# Fitting a nanobody to a four-helix bundle

This site asks a binder to cover a patch of aromatic and aliphatic side chains while accommodating the charged residues along its rim. Burying nonpolar surface is generally favorable, but burying a charge without a partner is costly. The target is a four-helix bundle protein from Cyanophyceae, possibly one domain of it, and the binder is a nanobody.

Target sequence: MIRSGTSIGANVEESQAAQSTADFVHKLEIALKEARETRYWLRLLIAVELFPESRLRPLLTESEELIKIIASIVVKTKRNRANNKL

Starting nanobody: QVQLVESGGGSVQPGESLRLSCQASGRVFLYISLAWYRQAPGKQRELVARIDRGGGTEYGDSAWGRFTISRDNTRNTVYLQMTSLNVEDTAVYYCNGRFSNRLLPGLEYDYWGRGTQVTVSS

Backbone model:
């Protein structure tokens, strides 16, 4: 699984130990960058037929879901910080 | 779906040279590391030489100093230049391609050719 066996999962776990909201967002942004790079590699591997698409498609779907979830958390967290400074 | 096709094997006398070639199908060549392994009768398959995507090389103990691995990315081909062959080099030589990526640690795969026989006899 991408979540448990990759650096994405490690950075999400590190975010839970974050000492501040800014540190939390930073760690999630690292995880987001790596999730997007993972999606790129999965798309490439499908395109060049290095692995059967049926093996890669679930991983690609998972990477797309992780990107959405992490991005949503980052956007919401930044919005909440901006609103509290009004 | 990756196909690796070896060529250049044959029978030679001790001290002679051979060049093995392995051509990869499709566009996968640039994304894999390539290696030569060999298996002599009654022995386990062993690494002869490896070349990664960036051209870094690694040699097995039996090949050091006598064999050279190289790759030609424009021809999707990896070579093994073998010199000073001796009887102990008699084996089936296999081309191997391996995918590994740090972002996908559970997604590793080895591709193997059918092998080419090298026989060294006096």
């Amino acid at each position: 699984m991408i979540r448990s066996g990759t650096s994405i999962g490690a950075n999400v776990e590190e975010s839970q130990a974050a000492q501040s909201t800014a540190d939390f967002v930073h760690k999630l942004e690292i995880a987001l960058k790596e999730a997007r790079e993972t999606r790129y590699w999965l798309r490439l591997l499908i395109a060049v037929e290095l692995f059967p698409e049926s093996r890669l498609r679930p991983l690609l779907t998972e990477s797309e879901e992780l990107i959405k979830i992490i991005a949503s958390i980052v956007v919401k967290t930044k919005r909440n910080r901006a609103n509290n400074k009004l | 779906q990756v196909q690796l096709v070896e060529s250049g094997g044959g029978s030679v006398q001790p001290g002679e040279s051979l060049r093995l070639s392995c051509q990869a199908s499709g566009r996968v060549f640039l994304y894999i590391s390539l290696a030569w392994y060999r298996q002599a009768p009654g022995k386990q398959r062993e690494l002869v030489a490896r070349i990664d995507r960036g051209g870094g090389t690694e040699y097995g103990d039996s090949a050091w100093g006598r064999f050279t691995i190289s790759r030609d990315n424009t021809r999707n081909t990896v070579y093994l230049q073998m010199t000073s062959l001796n009887v102990e080099d008699t084996a089936v030589y296999y081309c191997n391609g391996r995918f590994s990526n740090r972002l996908l640690p559970g997604l590793e795969y080895d591709y193997w050719g059918r092998g080419t026989q090298v026989t060294v006899s006096s």

All structures and binding outcomes here are computed predictions, not measurements. Residues are numbered sequentially along each chain, without an antibody numbering scheme.

The target's nonpolar patch includes W41, L42, L44, L45, V48, L50 and F51, bordered by E34, E37 and R55. At the start, the binder's third variable loop, CDR3, supplies most contacts, while its first, CDR1, reaches target W41, L44, V48 and L50. Each mutant is made from the best design so far and compared with it.

## Y to N at position 31, L to W at position 107, Y to I at position 109

This mutant is expected to be a far weaker binder. In the starting design, binder Y31 rests against target W41 and L44, while binder L107 and Y109 share target F51. The mutant cannot be placed reliably, so its contacts are unknown. Losing aromatic rings or crowding position 107 could be responsible.

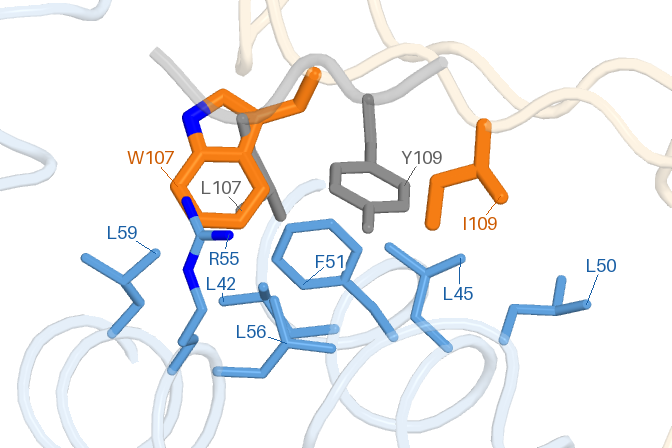
L to W at position 107 and Y to I at position 109 near target L50, F51 and L56, with old side chains gray, new ones orange and target residues blue. Throughout, dashed lines are the polar contacts of just the one model drawn; the text counts only contacts that most of the models share.

## G to R at position 106, E to Q at position 108, Y to V at position 111

The predicted effect is positive, and all three CDR3 mutations are carried forward. Binder G106 only grazes target R55, whereas R106 forms a backbone hydrogen bond to it. Position 108 stays at the fringe of target F51, and binder L104 gains contact with target T38. Binder V111 gives up the tyrosine's hydrogen bond and packing with target L50, so those appear dispensable here. No single mutation can be credited.

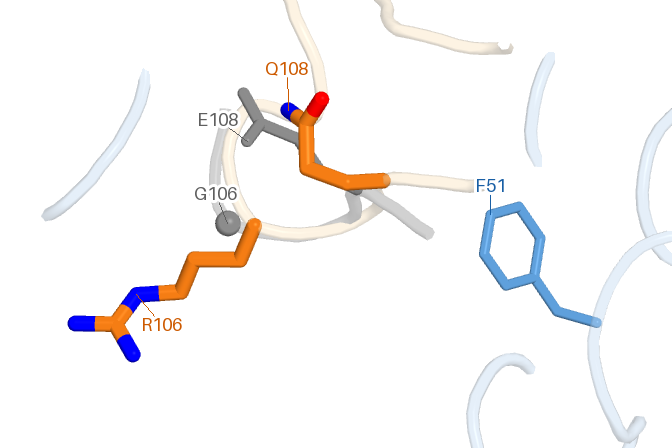
G to R at position 106 and E to Q at position 108, beside target F51.

## R to K at position 27, Y to K at position 109

Together these mutations are expected to enhance affinity, and both are kept. In CDR1, K27 settles against target V48, which the arginine hardly reaches. In CDR3, K109 preserves the tyrosine's contacts with target L50 and F51 and adds a hydrogen bond to the L50 backbone. Lysine plausibly suits this spot because its hydrocarbon stem can cover nonpolar surface while its amine reaches a carbonyl, though either mutation could supply the gain.

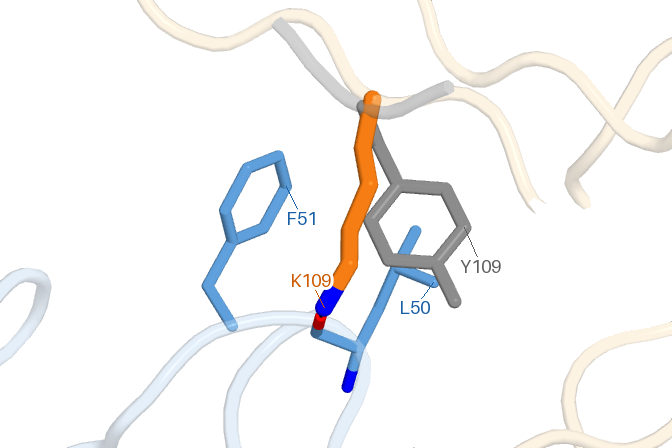
Y to K at position 109, with target L50 and F51.

## R to G at position 106

The predicted effect of this reversal is neutral, and R106 stays. Glycine loses the arginine's contacts with target S4 and G5 but retains the backbone hydrogen bond to target R55. That bond needs no side chain, which suggests that the arginine itself contributes little in this design.

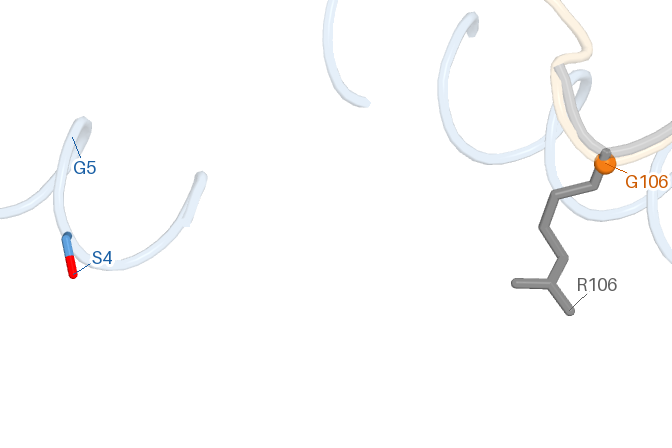
R to G at position 106, near target S4 and G5.

## V to F at position 28, Y to F at position 31, L to P at position 103

This combination is expected to hurt. Binder V28 touches target L50 and binder Y31 touches target L44 and V48, but neither phenylalanine finds a lasting partner. Position 103 trades target E34 for W41 while keeping E37. New contacts, including a salt bridge from binder R102 to target E37, apparently do not compensate: binder N101 also leaves target W41, and binder R106 and L107 release target R55.

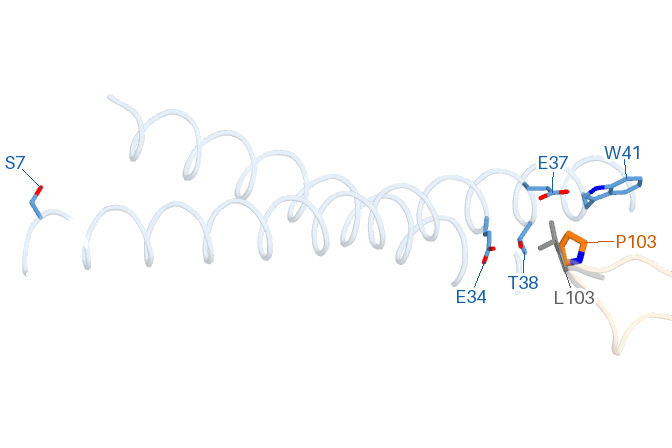
L to P at position 103, with target E34, E37 and W41.

## I to M at position 32, R to H at position 102, R to L at position 106

A weaker binder is predicted. Binder H102 loses the arginine's salt bridge to target E34, a likely cause because histidine is shorter and mostly uncharged. Binder L106 keeps the backbone bond to target R55, as glycine does. CDR1 may share the blame, since M32 loses a faint contact with target L50 and binder Y31 leaves target V48.

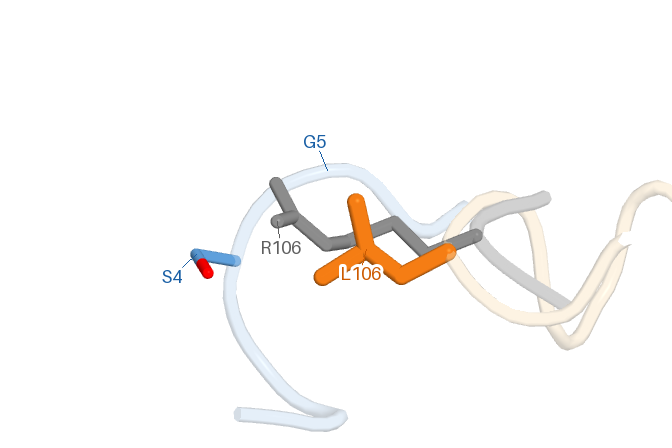
R to L at position 106, near target S4 and G5.

## L to I at position 103

This mutation is expected to reduce affinity. Binder L103 lies along target E34 and E37, whereas isoleucine meets target T38. The binder also loses the R102 salt bridge and the links from R106 and L107 to target R55. Isoleucine branches closer to the backbone, so it may reposition the loop despite being the same size.

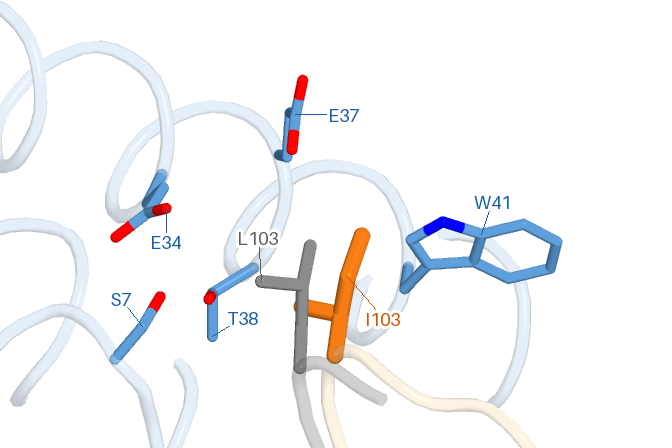
L to I at position 103, with target E34, E37 and T38.

## L to F at position 104, L to V at position 107

The predicted effect is strongly negative. Binder F104 reaches beyond target L42 to T38 and L59, while the shorter binder V107 keeps target F51 and L56 but exchanges R55 for W41. The whole nanobody shifts, rearranging its CDR1 contacts. The two leucines may set how CDR3 sits, and a residue that touches more neighbors does not necessarily fit better.

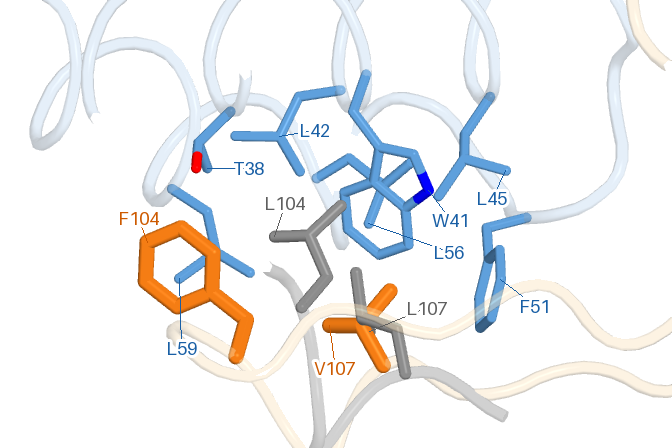
L to F at position 104 and L to V at position 107, among target T38, L42, F51 and L56.

## N to D at position 101

This CDR3 mutation is expected to hurt. Binder N101 leans on target W41, but aspartate only brushes it. Because the two side chains are so similar in shape, the likely problem is negative charge, which is costly to shield from water beside an aromatic ring.

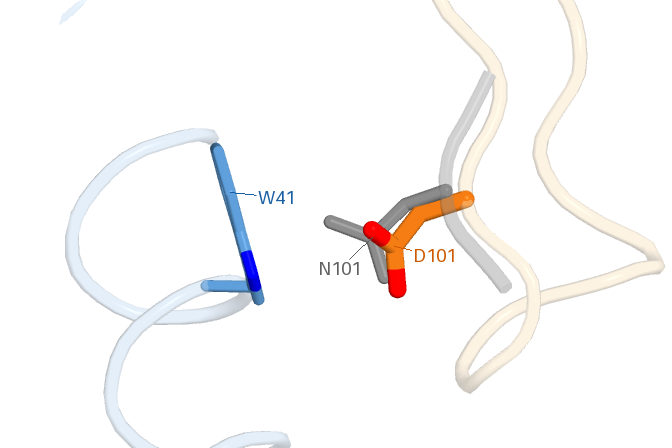
N to D at position 101, beside target W41.

## L to W at position 103

The mutant is expected to bind more weakly. Binder W103 hydrogen-bonds to target E34 and touches E37 and W41, which looks richer than leucine's contacts. Further along the loop, however, R106 and L107 again let go of target R55. The large ring seems to gain local contacts at its neighbors' expense.

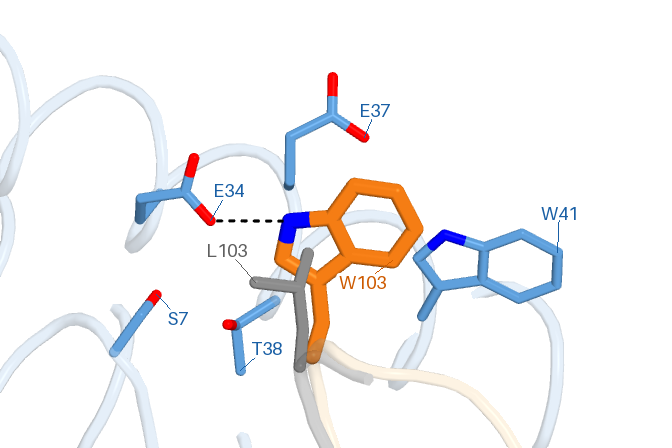
L to W at position 103, with target E34, E37 and W41.

## R to G at position 53, F to Y at position 99

A large loss of affinity is predicted. Binder F99 sits among target W41, L45, L50 and F51, and tyrosine loses the W41 contact. Its hydroxyl may be poorly accommodated in such nonpolar surroundings. In CDR2, G53 loses only a glancing contact with target W41, but glycine could also loosen that loop, so the cause remains uncertain.

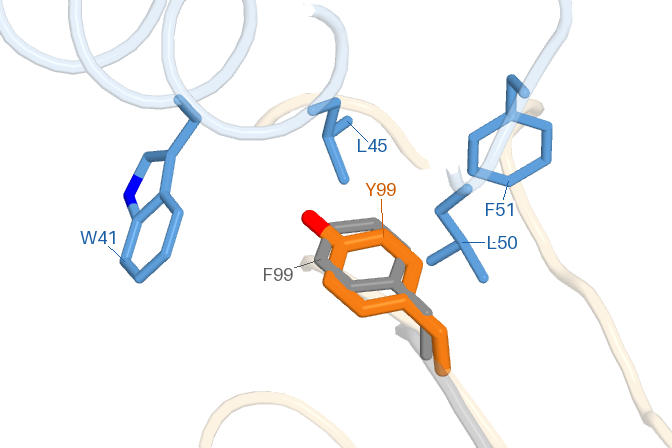
F to Y at position 99, among target W41, L45, L50 and F51.

## V to I at position 28, L to A at position 103

This pair is expected to hurt badly. Binder I28 touches target L50 just as valine does, while binder A103 keeps target E37 but loses E34. The binder's R102 salt bridge and R106 backbone bond disappear too. Designs with smaller, larger and differently shaped residues at 103 all fare worse, suggesting that leucine's particular shape holds the loop in place.

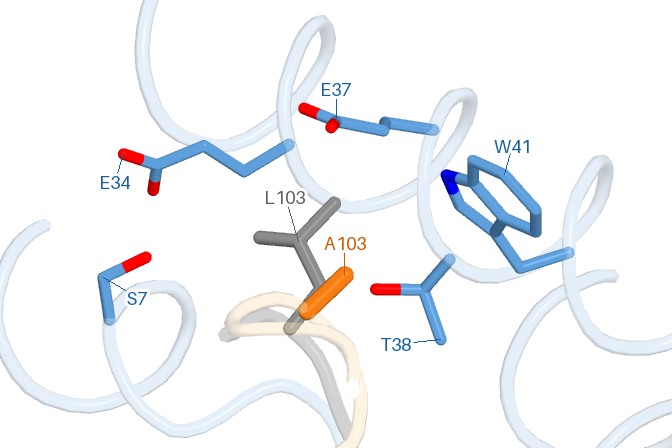
L to A at position 103, with target E34 and E37.

## R to S at position 102, K to N at position 109

The result is expected to be a much weaker binder. Binder S102 cannot replace the salt bridge to target E34. Binder N109 keeps the hydrogen bond to the target L50 backbone and the contact with F51, but no longer rests against L50. Either loss could matter, as could removing two positive charges.

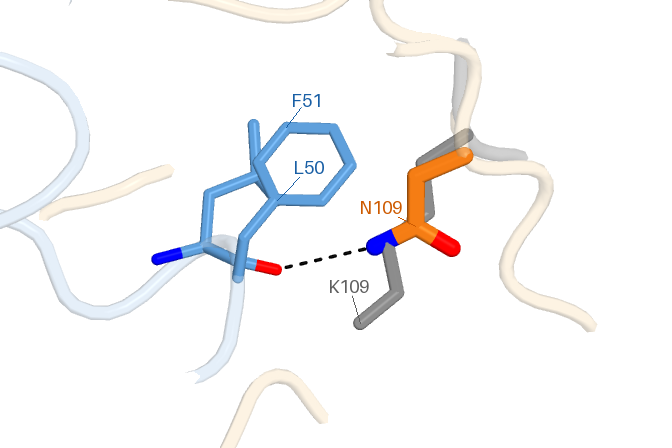
K to N at position 109, with target L50 and F51.

## I to E at position 32

This CDR1 mutation is expected to help, and it joins the best design so far. Binder I32 only skims target L50, and glutamate has no stable target contact, so direct interactions do not explain the gain. The effect may be indirect: binder V2 and F29 now meet target V48 and L44, respectively, while binder K27, V28 and Y31 lose contacts.

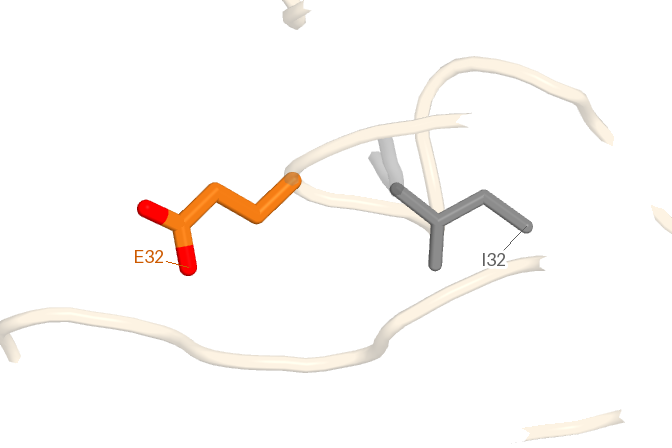
I to E at position 32, with the old binder laid onto the new pose and no target residue close enough to draw.

## L to F at position 30, K to T at position 109

These mutations are expected to reduce affinity sharply. In the best design so far, binder L30 covers target L44 and V48, and binder K109 engages target L50 and F51. No trustworthy arrangement emerges for the mutant. Phenylalanine may be too bulky or threonine too short, but there are no new contacts to check either idea against.

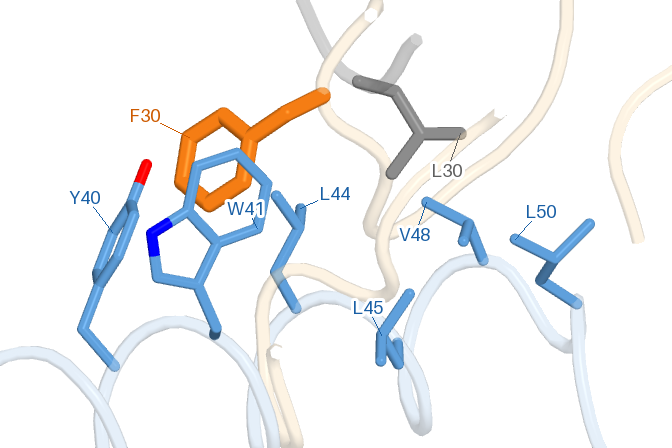
L to F at position 30, laid onto the earlier design's pose near target L44, V48 and L50.

## P to T at position 105

The predicted effect is large and negative. Binder P105 touches target T6, and threonine holds no lasting contact. Binder L104 also leaves target T38, and binder F29 leaves target L44. Proline restricts the backbone, so these wider losses suggest that it helps shape CDR3.

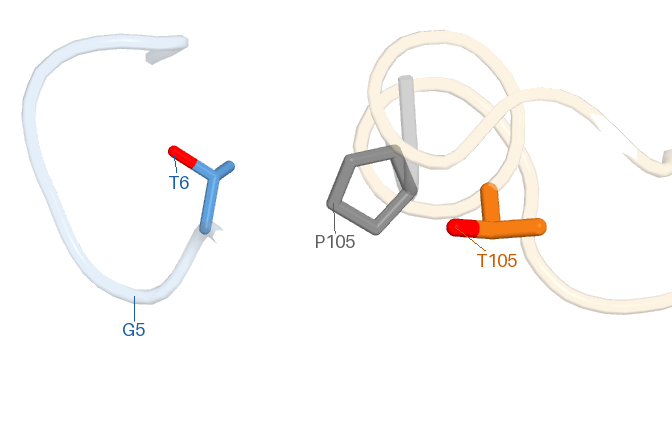
P to T at position 105, near target G5 and T6.

## L to S at position 107, K to R at position 109

Far weaker binding is expected. Binder L107 nestles against target F51, R55 and L56, a surface that small, polar serine would probably cover poorly. Arginine keeps the charge at 109, but its broader tip may fit differently at target L50. The mutant's placement is too uncertain to separate these possibilities.

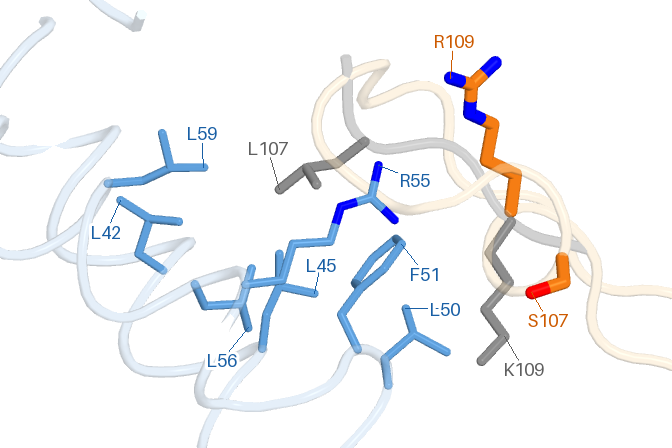
L to S at position 107 and K to R at position 109, laid onto the earlier design's pose near target L50, F51 and L56.

## The resulting design

The best design overall is the one that introduces E32.

Final sequence: QVQLVESGGGSVQPGESLRLSCQASGKVFLYESLAWYRQAPGKQRELVARIDRGGGTEYGDSAWGRFTISRDNTRNTVYLQMTSLNVEDTAVYYCNGRFSNRLLPRLQKDVWGRGTQVTVSS

It carries R to K at position 27, I to E at position 32, G to R at position 106, E to Q at position 108, Y to K at position 109 and Y to V at position 111. It is expected to be a far stronger binder than the start, although confidence in its modelled interface is only moderate.

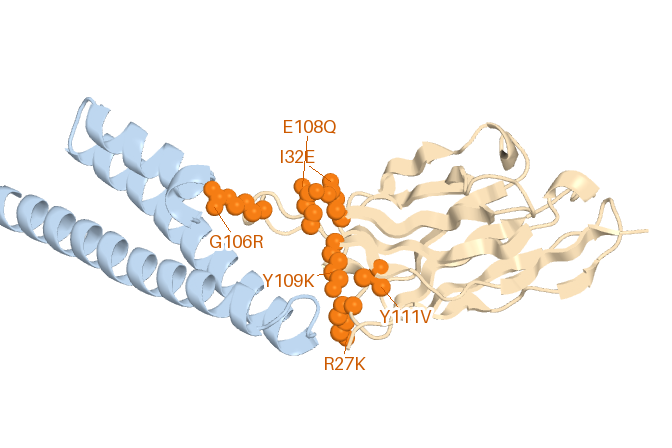
The whole final complex, with the target pale blue, the binder pale orange and side chains that differ from the start as orange spheres.

## What this target wants from a binder

The predictions favor a CDR3 with closely fitted nonpolar side chains. Binder F99 covers target W41, L45, L50 and F51, binder L104 meets target T38 and L42, and binder L107 meets target F51, R55 and L56. Single mutations give the clearest support to the binder's neutral N101, to leucine at 103 and to proline at 105.

At the rim, the favored designs pair binder R102 with target E34 and use binder K109 for both packing and a hydrogen bond to the target L50 backbone, though this evidence comes from combined mutations. Binder position 106 works through its backbone and tolerates glycine. Outside CDR3, binder V2, F29 and L30 cover the edge formed by target L44, V48 and L50, and glutamate is preferred to isoleucine at 32.

The predictions argue against a negative charge at binder position 101, reshaping 103 or replacing the proline at 105. Less directly, they discourage removing the charge at 102, adding polarity at 99 or 107, and resizing the leucines at 104 and 107. They favor keeping the whole loop seated over adding contacts at any one residue.